Interviewer: The target is the KANL3/Tex30 alpha/beta hydrolase-like domain-containing protein: MSHYALSDYISLPPDALSEEIHLDSNGCYLVQGMGPLAVQGEAKIGRLLFAHGAGAGHQSAFMRQFVTSLAGQGIQVLCVDFPYMQQMQETGKRRPPPPIAQTLAQFAEWYALLDSLFDGSLWVGGKSMGGRVATLLASQQPCPGVVVAGYPFHPTKAPEKLRLEHWPAVTCPMLVIQGERDPFGTQEEVASYTLPANAQLAWLKDGDHDFKPRRSSGLTQTFLIDEATQVTASFVRVHSQGLKEEGNALA

The starting minibinder is: MEYSDEDFDKAKQEIVEKYGPDPDDIYFDDDYFEDLGPNPNDIYILFLFEKDDGWKFVLFRFRR

In silico complex, binder last:
Amino acid sequence: MSHYALSDYISLPPDALSEEIHLDSNGCYLVQGMGPLAVQGEAKIGRLLFAHGAGAGHQSAFMRQFVTSLAGQGIQVLCVDFPYMQQMQETGKRRPPPPIAQTLAQFAEWYALLDSLFDGSLWVGGKSMGGRVATLLASQQPCPGVVVAGYPFHPTKAPEKLRLEHWPAVTCPMLVIQGERDPFGTQEEVASYTLPANAQLAWLKDGDHDFKPRRSSGLTQTFLIDEATQVTASFVRVHSQGLKEEGNALA
Amino acid sequence: MEYSDEDFDKAKQEIVEKYGPDPDDIYFDDDYFEDLGPNPNDIYILFLFEKDDGWKFVLFRFRR
Repeated sequence: MSHYALSDYISLPPDALSEEIHLDSNGCYLVQGMGPLAVQGEAKIGRLLFAHGAGAGHQSAFMRQFVTSLAGQGIQVLCVDFPYMQQMQETGKRRPPPPIAQTLAQFAEWYALLDSLFDGSLWVGGKSMGGRVATLLASQQPCPGVVVAGYPFHPTKAPEKLRLEHWPAVTCPMLVIQGERDPFGTQEEVASYTLPANAQLAWLKDGDHDFKPRRSSGLTQTFLIDEATQVTASFVRVHSQGLKEEGNALA
Repeated sequence: MEYSDEDFDKAKQEIVEKYGPDPDDIYFDDDYFEDLGPNPNDIYILFLFEKDDGWKFVLFRFRR
């Protein structure tokens, strides 16, 4: 999938979304009053609402590779951009990310809209900041499960400021895929944490915050991303009922 | 307060010129803005990249 300008996205009101969007493997929309929505893949084993990290939206190299690999595993991925990111893409002007409570409220609006289309089968997740937002949402309301790519356990220069206080309130299955060398939470650091039983850590050998290994490792970012999405697909299969069974009820 | 993609890219390029990392391997800490606001009208961004077996941090101030 190539980069697309937002002006090429299909503009529509929220109530014009339909179940047919989950059958379109490459639908790109501007949902009025909400923002960009990019849909990729078919929902063979699950669906995932997926938020971007702080510095780049759904079209970043990491997001495109991760989402394409997930779609290849049979997960329909619905990527959204927060308003600040949409503004950055439209104007070329950057802002600091808004307070997390604002992005959480915006993500909750997306979840409410999209979950209503899929009758409670929509998983939530994201990259870095977006993943933290998804865990906060799941701590405040029922979700079928959470997938995080690179959880920011602490600010890079303040490892004592842990972002775990809401995790016990996340009662659904939670998968956190993390590079061993992630400066927001290395494998060595996280080994000392007490985490709830429903949280599963999947460690990517020698990976950093974007799942990039060092060149000396003999591994590639593509390999680690594919490993991450394979683990995600396995996790989704274990913890969900197949959407194929509902959509495959032929007359 | 805003700053341009060009200003952001210039900051990353200065880091590349001075320290040598690939621009795609330069990250920034998205929570550090609020901890550094000694002047509320300026934007401070903490960039980070790996160098030798550790992380190097570079603080940039962007004027409004």

Designer: All structures and binding changes here are computational predictions, not experimental observations.

Interviewer: What does E34K do, in a binder loop with no steady target contact?

Designer: The predicted effect is neutral. Lysine finds no lasting partner either, and although the binder's D35 loses its salt bridge to the target's K161, the starting design remains the template.

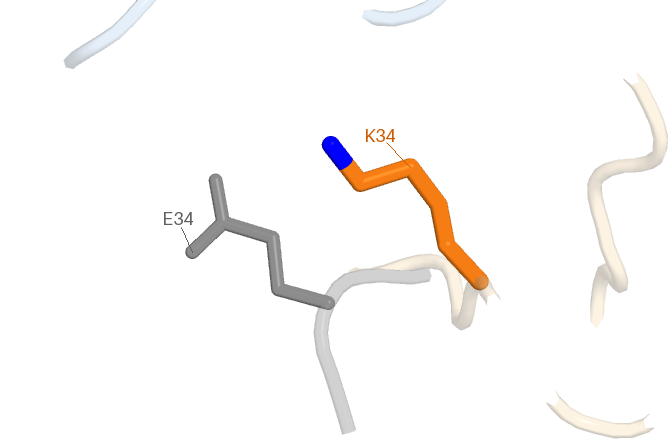
E34K, with the old side chain gray and the new one orange; target residues, blue in these close-ups, are too distant to appear. These views use one predicted model apiece and draw its polar contacts as dashes; the text follows the consensus of the predictions, so the two can differ.

Interviewer: And Y27D with D29E? The tyrosine hydrogen-bonds to the target's D208 and rests against D210, while the aspartate hydrogen-bonds to T156 and touches F184.

Designer: The modelled interface deteriorates, leaving no reliable pose. An acid near D208 and D210 may be repelled, or glutamate may be too long for the T156 bonds; this variant cannot separate the two.

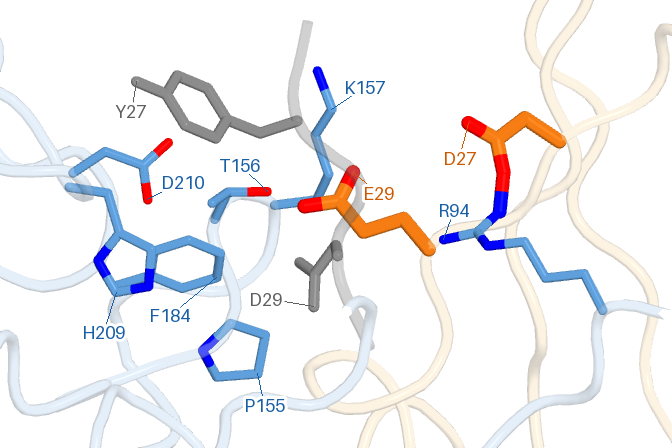
Y27D and D29E, with target residues including T156, F184 and D210.

Interviewer: What about E2M with E50T? E2 forms salt bridges with the target's K93 and R95, and E50 with R181.

Designer: Together they are predicted to diminish binding. The binder's placement becomes uncertain, plausibly because two acids facing basic residues are gone.

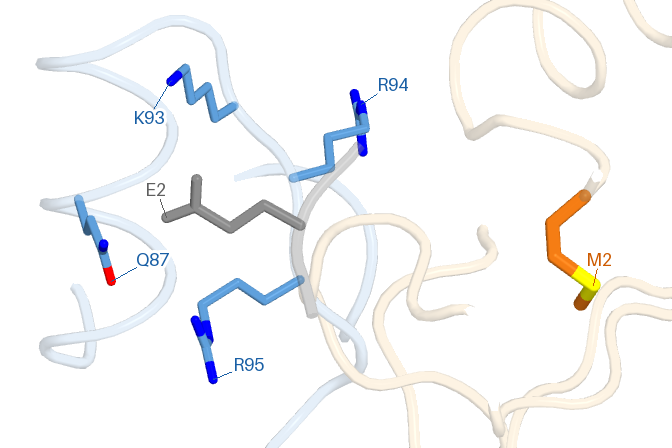
E2M overlaid on the template's pose, near the target's K93, R94 and R95.

Interviewer: Suppose E50Q replaces that R181 partner, and W55F changes the tryptophan lying against the target's P183?

Designer: That gives a predicted loss, with no dependable pose. Glutamine lacks the charge and phenylalanine offers less surface, so either could be responsible.

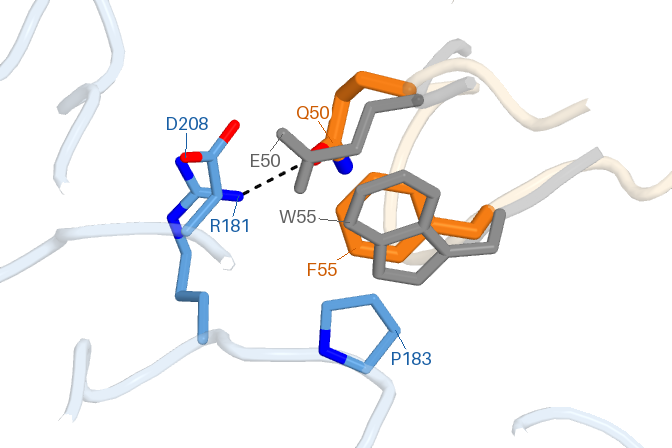
E50Q and W55F beside the target's R181, P183 and D208.

Interviewer: How do F8Q and F28N fare? These rings contact the target's R94 and G55, respectively.

Designer: The predicted effect is negative, and the binder has no settled position. Swapping both rings for polar amides may weaken packing at the interface or within the binder.

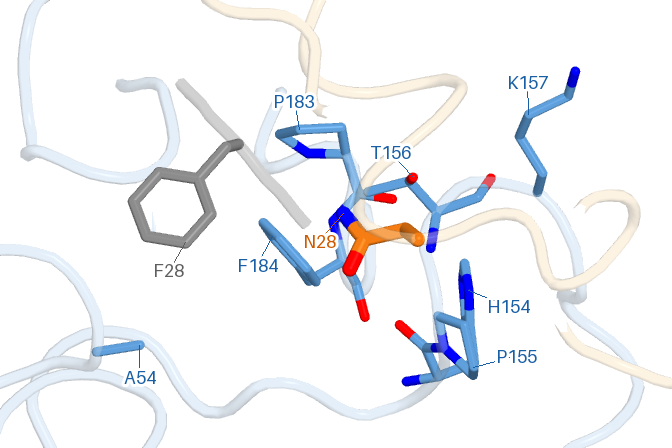
F28N overlaid on the template's pose, with target residues including A54, T156 and F184.

Interviewer: Take E2Q with S4D. E2 pairs with the target's K93 and R95, while S4 only grazes G92 through R94.

Designer: The modelled interface deteriorates, and the docking is unclear. An acid at position 4 apparently cannot replace the one at 2, though it might do harm itself.

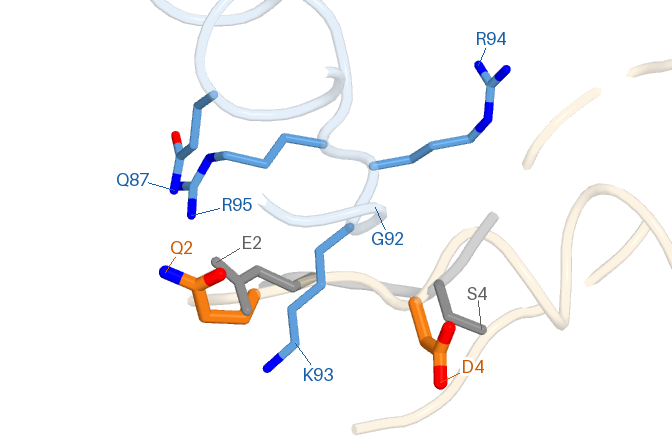
E2Q and S4D overlaid on the template's pose, near the target's G92 through R95.

Interviewer: And I43M, where isoleucine sits against the target's P96?

Designer: Predicted binding is about the same. Methionine keeps that contact, suggesting tolerance for another hydrophobic shape, although the binder's D24 and D35 lose their links to K212 and K161. The template stays.

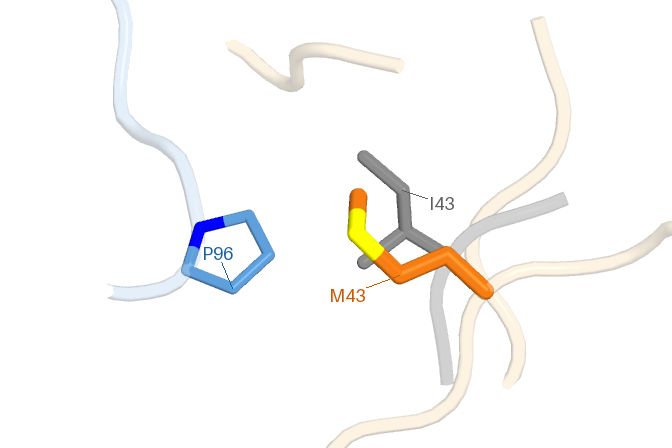
I43M beside the target's P96.

Interviewer: F33 also touches the target's P96. What does F33M do?

Designer: The predicted effect is neutral, so it is not kept. Methionine still covers P96, and the binder's D30 now touches P97. An aromatic ring seems unnecessary here.

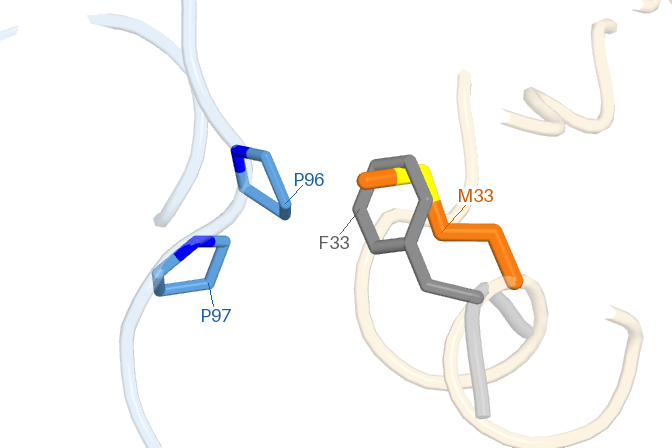
F33M with the target's P96 and P97.

Interviewer: What happens with F28K, replacing the ring against the target's G55?

Designer: It is predicted to diminish binding, and no trustworthy pose emerges. Together with the asparagine variant, this suggests that position 28 prefers a hydrophobic side chain.

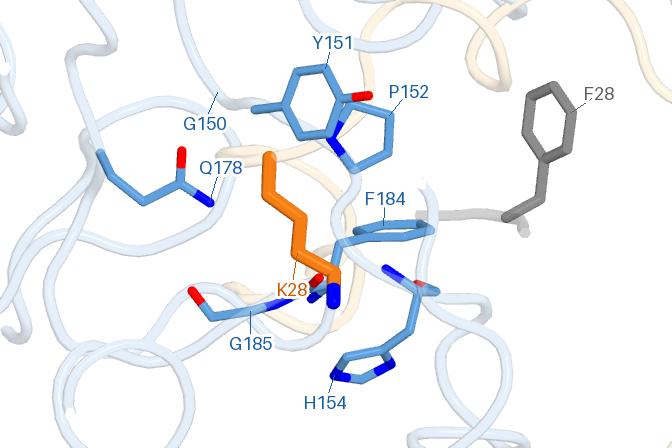
F28K overlaid on the template's pose, with target residues including Y151, H154 and F184.

Interviewer: How about S4N with F33D, changing the serine that skims the target's G92 through R94 and the ring on P96?

Designer: The result is a predicted loss, with the arrangement unresolved. Aspartate would cover proline poorly compared with phenylalanine or methionine, but S4N may contribute too.

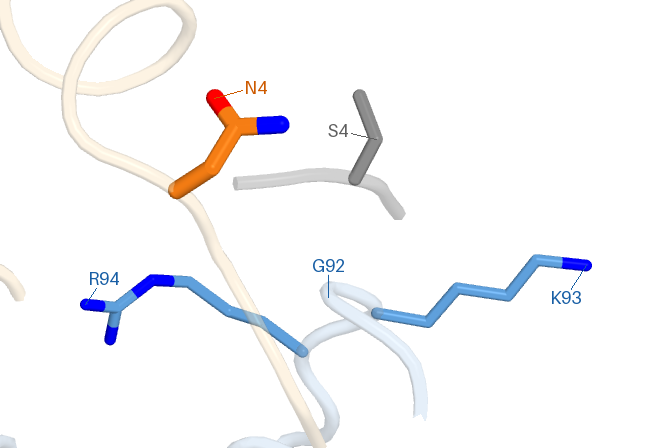
S4N overlaid on the template's pose, near the target's G92, K93 and R94.

Interviewer: And E50R alone, at the salt bridge to the target's R181?

Designer: The modelled interface deteriorates and has no reliable geometry. Arginine probably turns attraction into repulsion. All three variants lacking this glutamate fare worse, consistent with a need for negative charge.

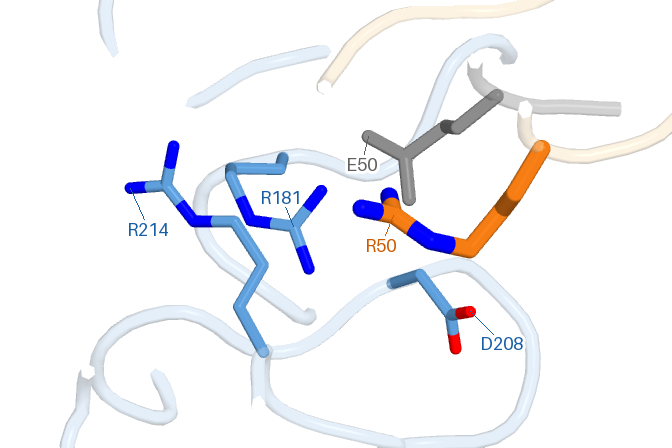
E50R with the target's R181, D208 and R214.

Interviewer: The binder's L46 lies against the target's K157. What does L46K do?

Designer: Its predicted effect is negative, with the pose in doubt. Leucine can cushion the hydrocarbon part of K157, whereas lysine likely brings like charges together.

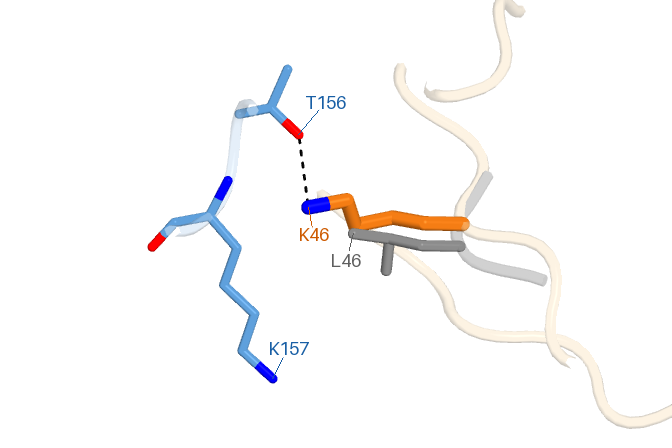
L46K beside the target's T156 and K157.

Interviewer: What about D29Y? The aspartate hydrogen-bonds to both backbone and side chain of the target's T156.

Designer: A predicted loss follows, without a convincing pose. As the glutamate variant also hints, those bonds may require a short side chain.

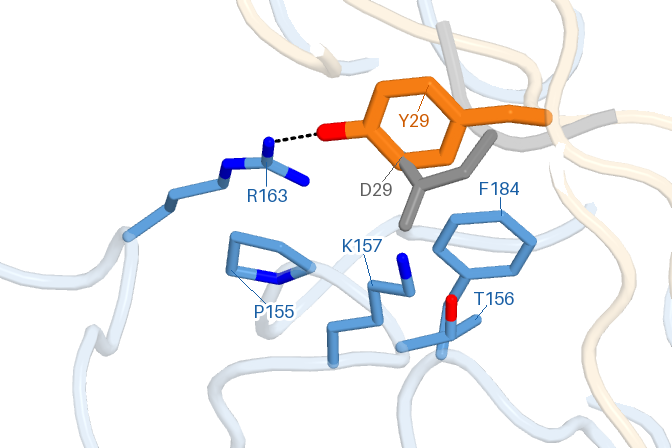
D29Y with target residues including T156, K157 and F184.

Interviewer: And Y27L, replacing the tyrosine that bonds to the target's D208 and touches D210?

Designer: The modelled interface improves, and this becomes the template. Leucine leaves the acids and settles against the target's P183, a nonpolar match that may outweigh the lost hydrogen bond. Elsewhere, the binder's D35 gains contact with P155, while D5 loses a backbone bond to G92.

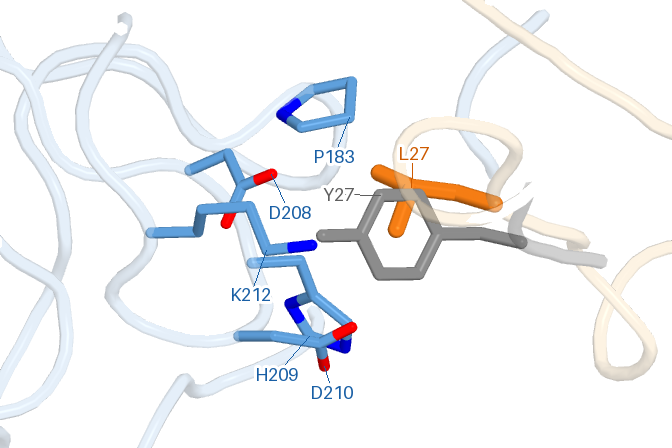
Y27L with target residues including P183, D208 and D210.

Interviewer: On that template, how does D30F fare? The aspartate touches only the target's A54.

Designer: It is predicted to boost binding and is carried forward. The ring spans the target's A54, G55, P96 and P97, though the binder's D35 slips off P155. This nonpolar patch probably suits a broad hydrophobic group better than a charge.

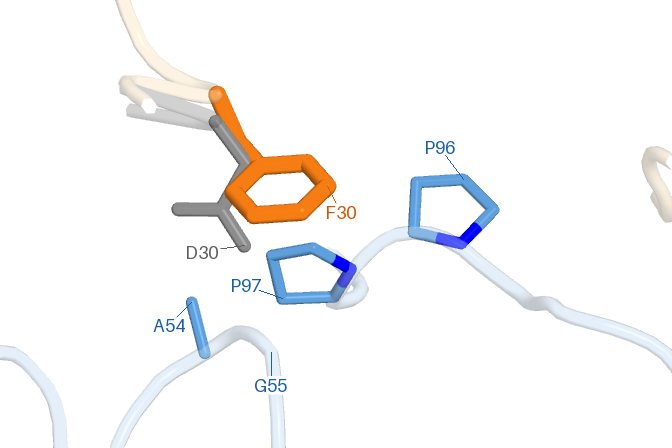
D30F with the target's A54, G55, P96 and P97.

Interviewer: What about D24E with L48V? The backbone of D24 bonds to the target's K212, and L48 contacts T156 and P183.

Designer: The pair brings a predicted gain and joins the template. Both positions keep their contacts, while the binder's E50 reaches R214 and W55 lies against R181, hydrogen-bonding to its backbone. Smaller valine might let that strand sit closer, but neither substitution can be credited alone.

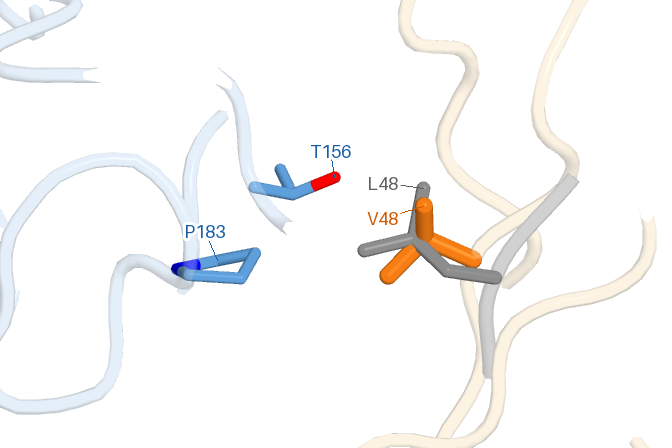
L48V beside the target's T156 and P183.

Interviewer: And D53K, in a binder loop with no steady target contact?

Designer: The predicted loss is large, no reliable pose remains, and the template is unchanged. Contacts do not explain this, though added positive charge may be unwelcome near the target's K212 and R215.

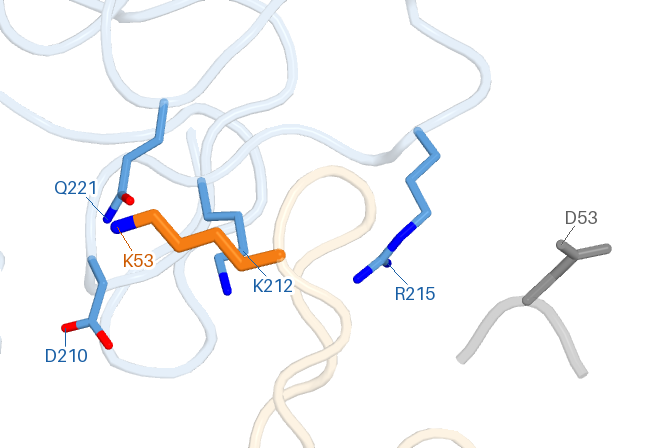
D53K overlaid on the template's pose, with target residues including D210, K212 and R215.

Interviewer: Which design is best overall?

Designer: The one carrying D24E, Y27L, D30F and L48V, whose modelled interface is confidently placed and far better than the start: MEYSDEDFDKAKQEIVEKYGPDPEDILFDFDYFEDLGPNPNDIYILFVFEKDDGWKFVLFRFRR

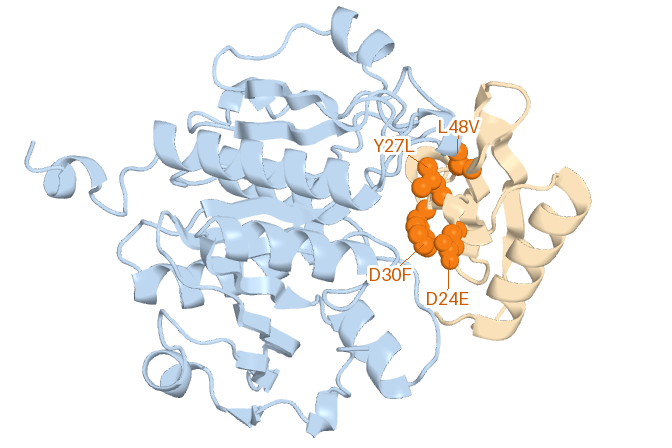
The final complex, target pale blue and binder pale orange, with substituted side chains as orange spheres.

Interviewer: So what does this target want from a binder?

Designer: The predictions favor acids facing its basic loops and hydrophobic side chains on its prolines. Binder E50 pairs with the target's R181, E2 with R95, D5 with R94, D31 with R163, D35 with K161, and D22 and D25 with R215. Short D29 supplies the hydrogen bonds to T156.

For packing, they favor binder L27, V48 and W55 around the target's P183, F30 across A54, G55, P96 and P97, and L46 against K157. Position 28 seems to need hydrophobic bulk, while 33 and 43 each accept methionine.

They argue against positive charge at binder positions 28, 46, 50 and 53, and against enlarging D29. Less certainly, since those substitutions come in pairs, they discourage neutralizing E2 or putting an acid at 27 or 33.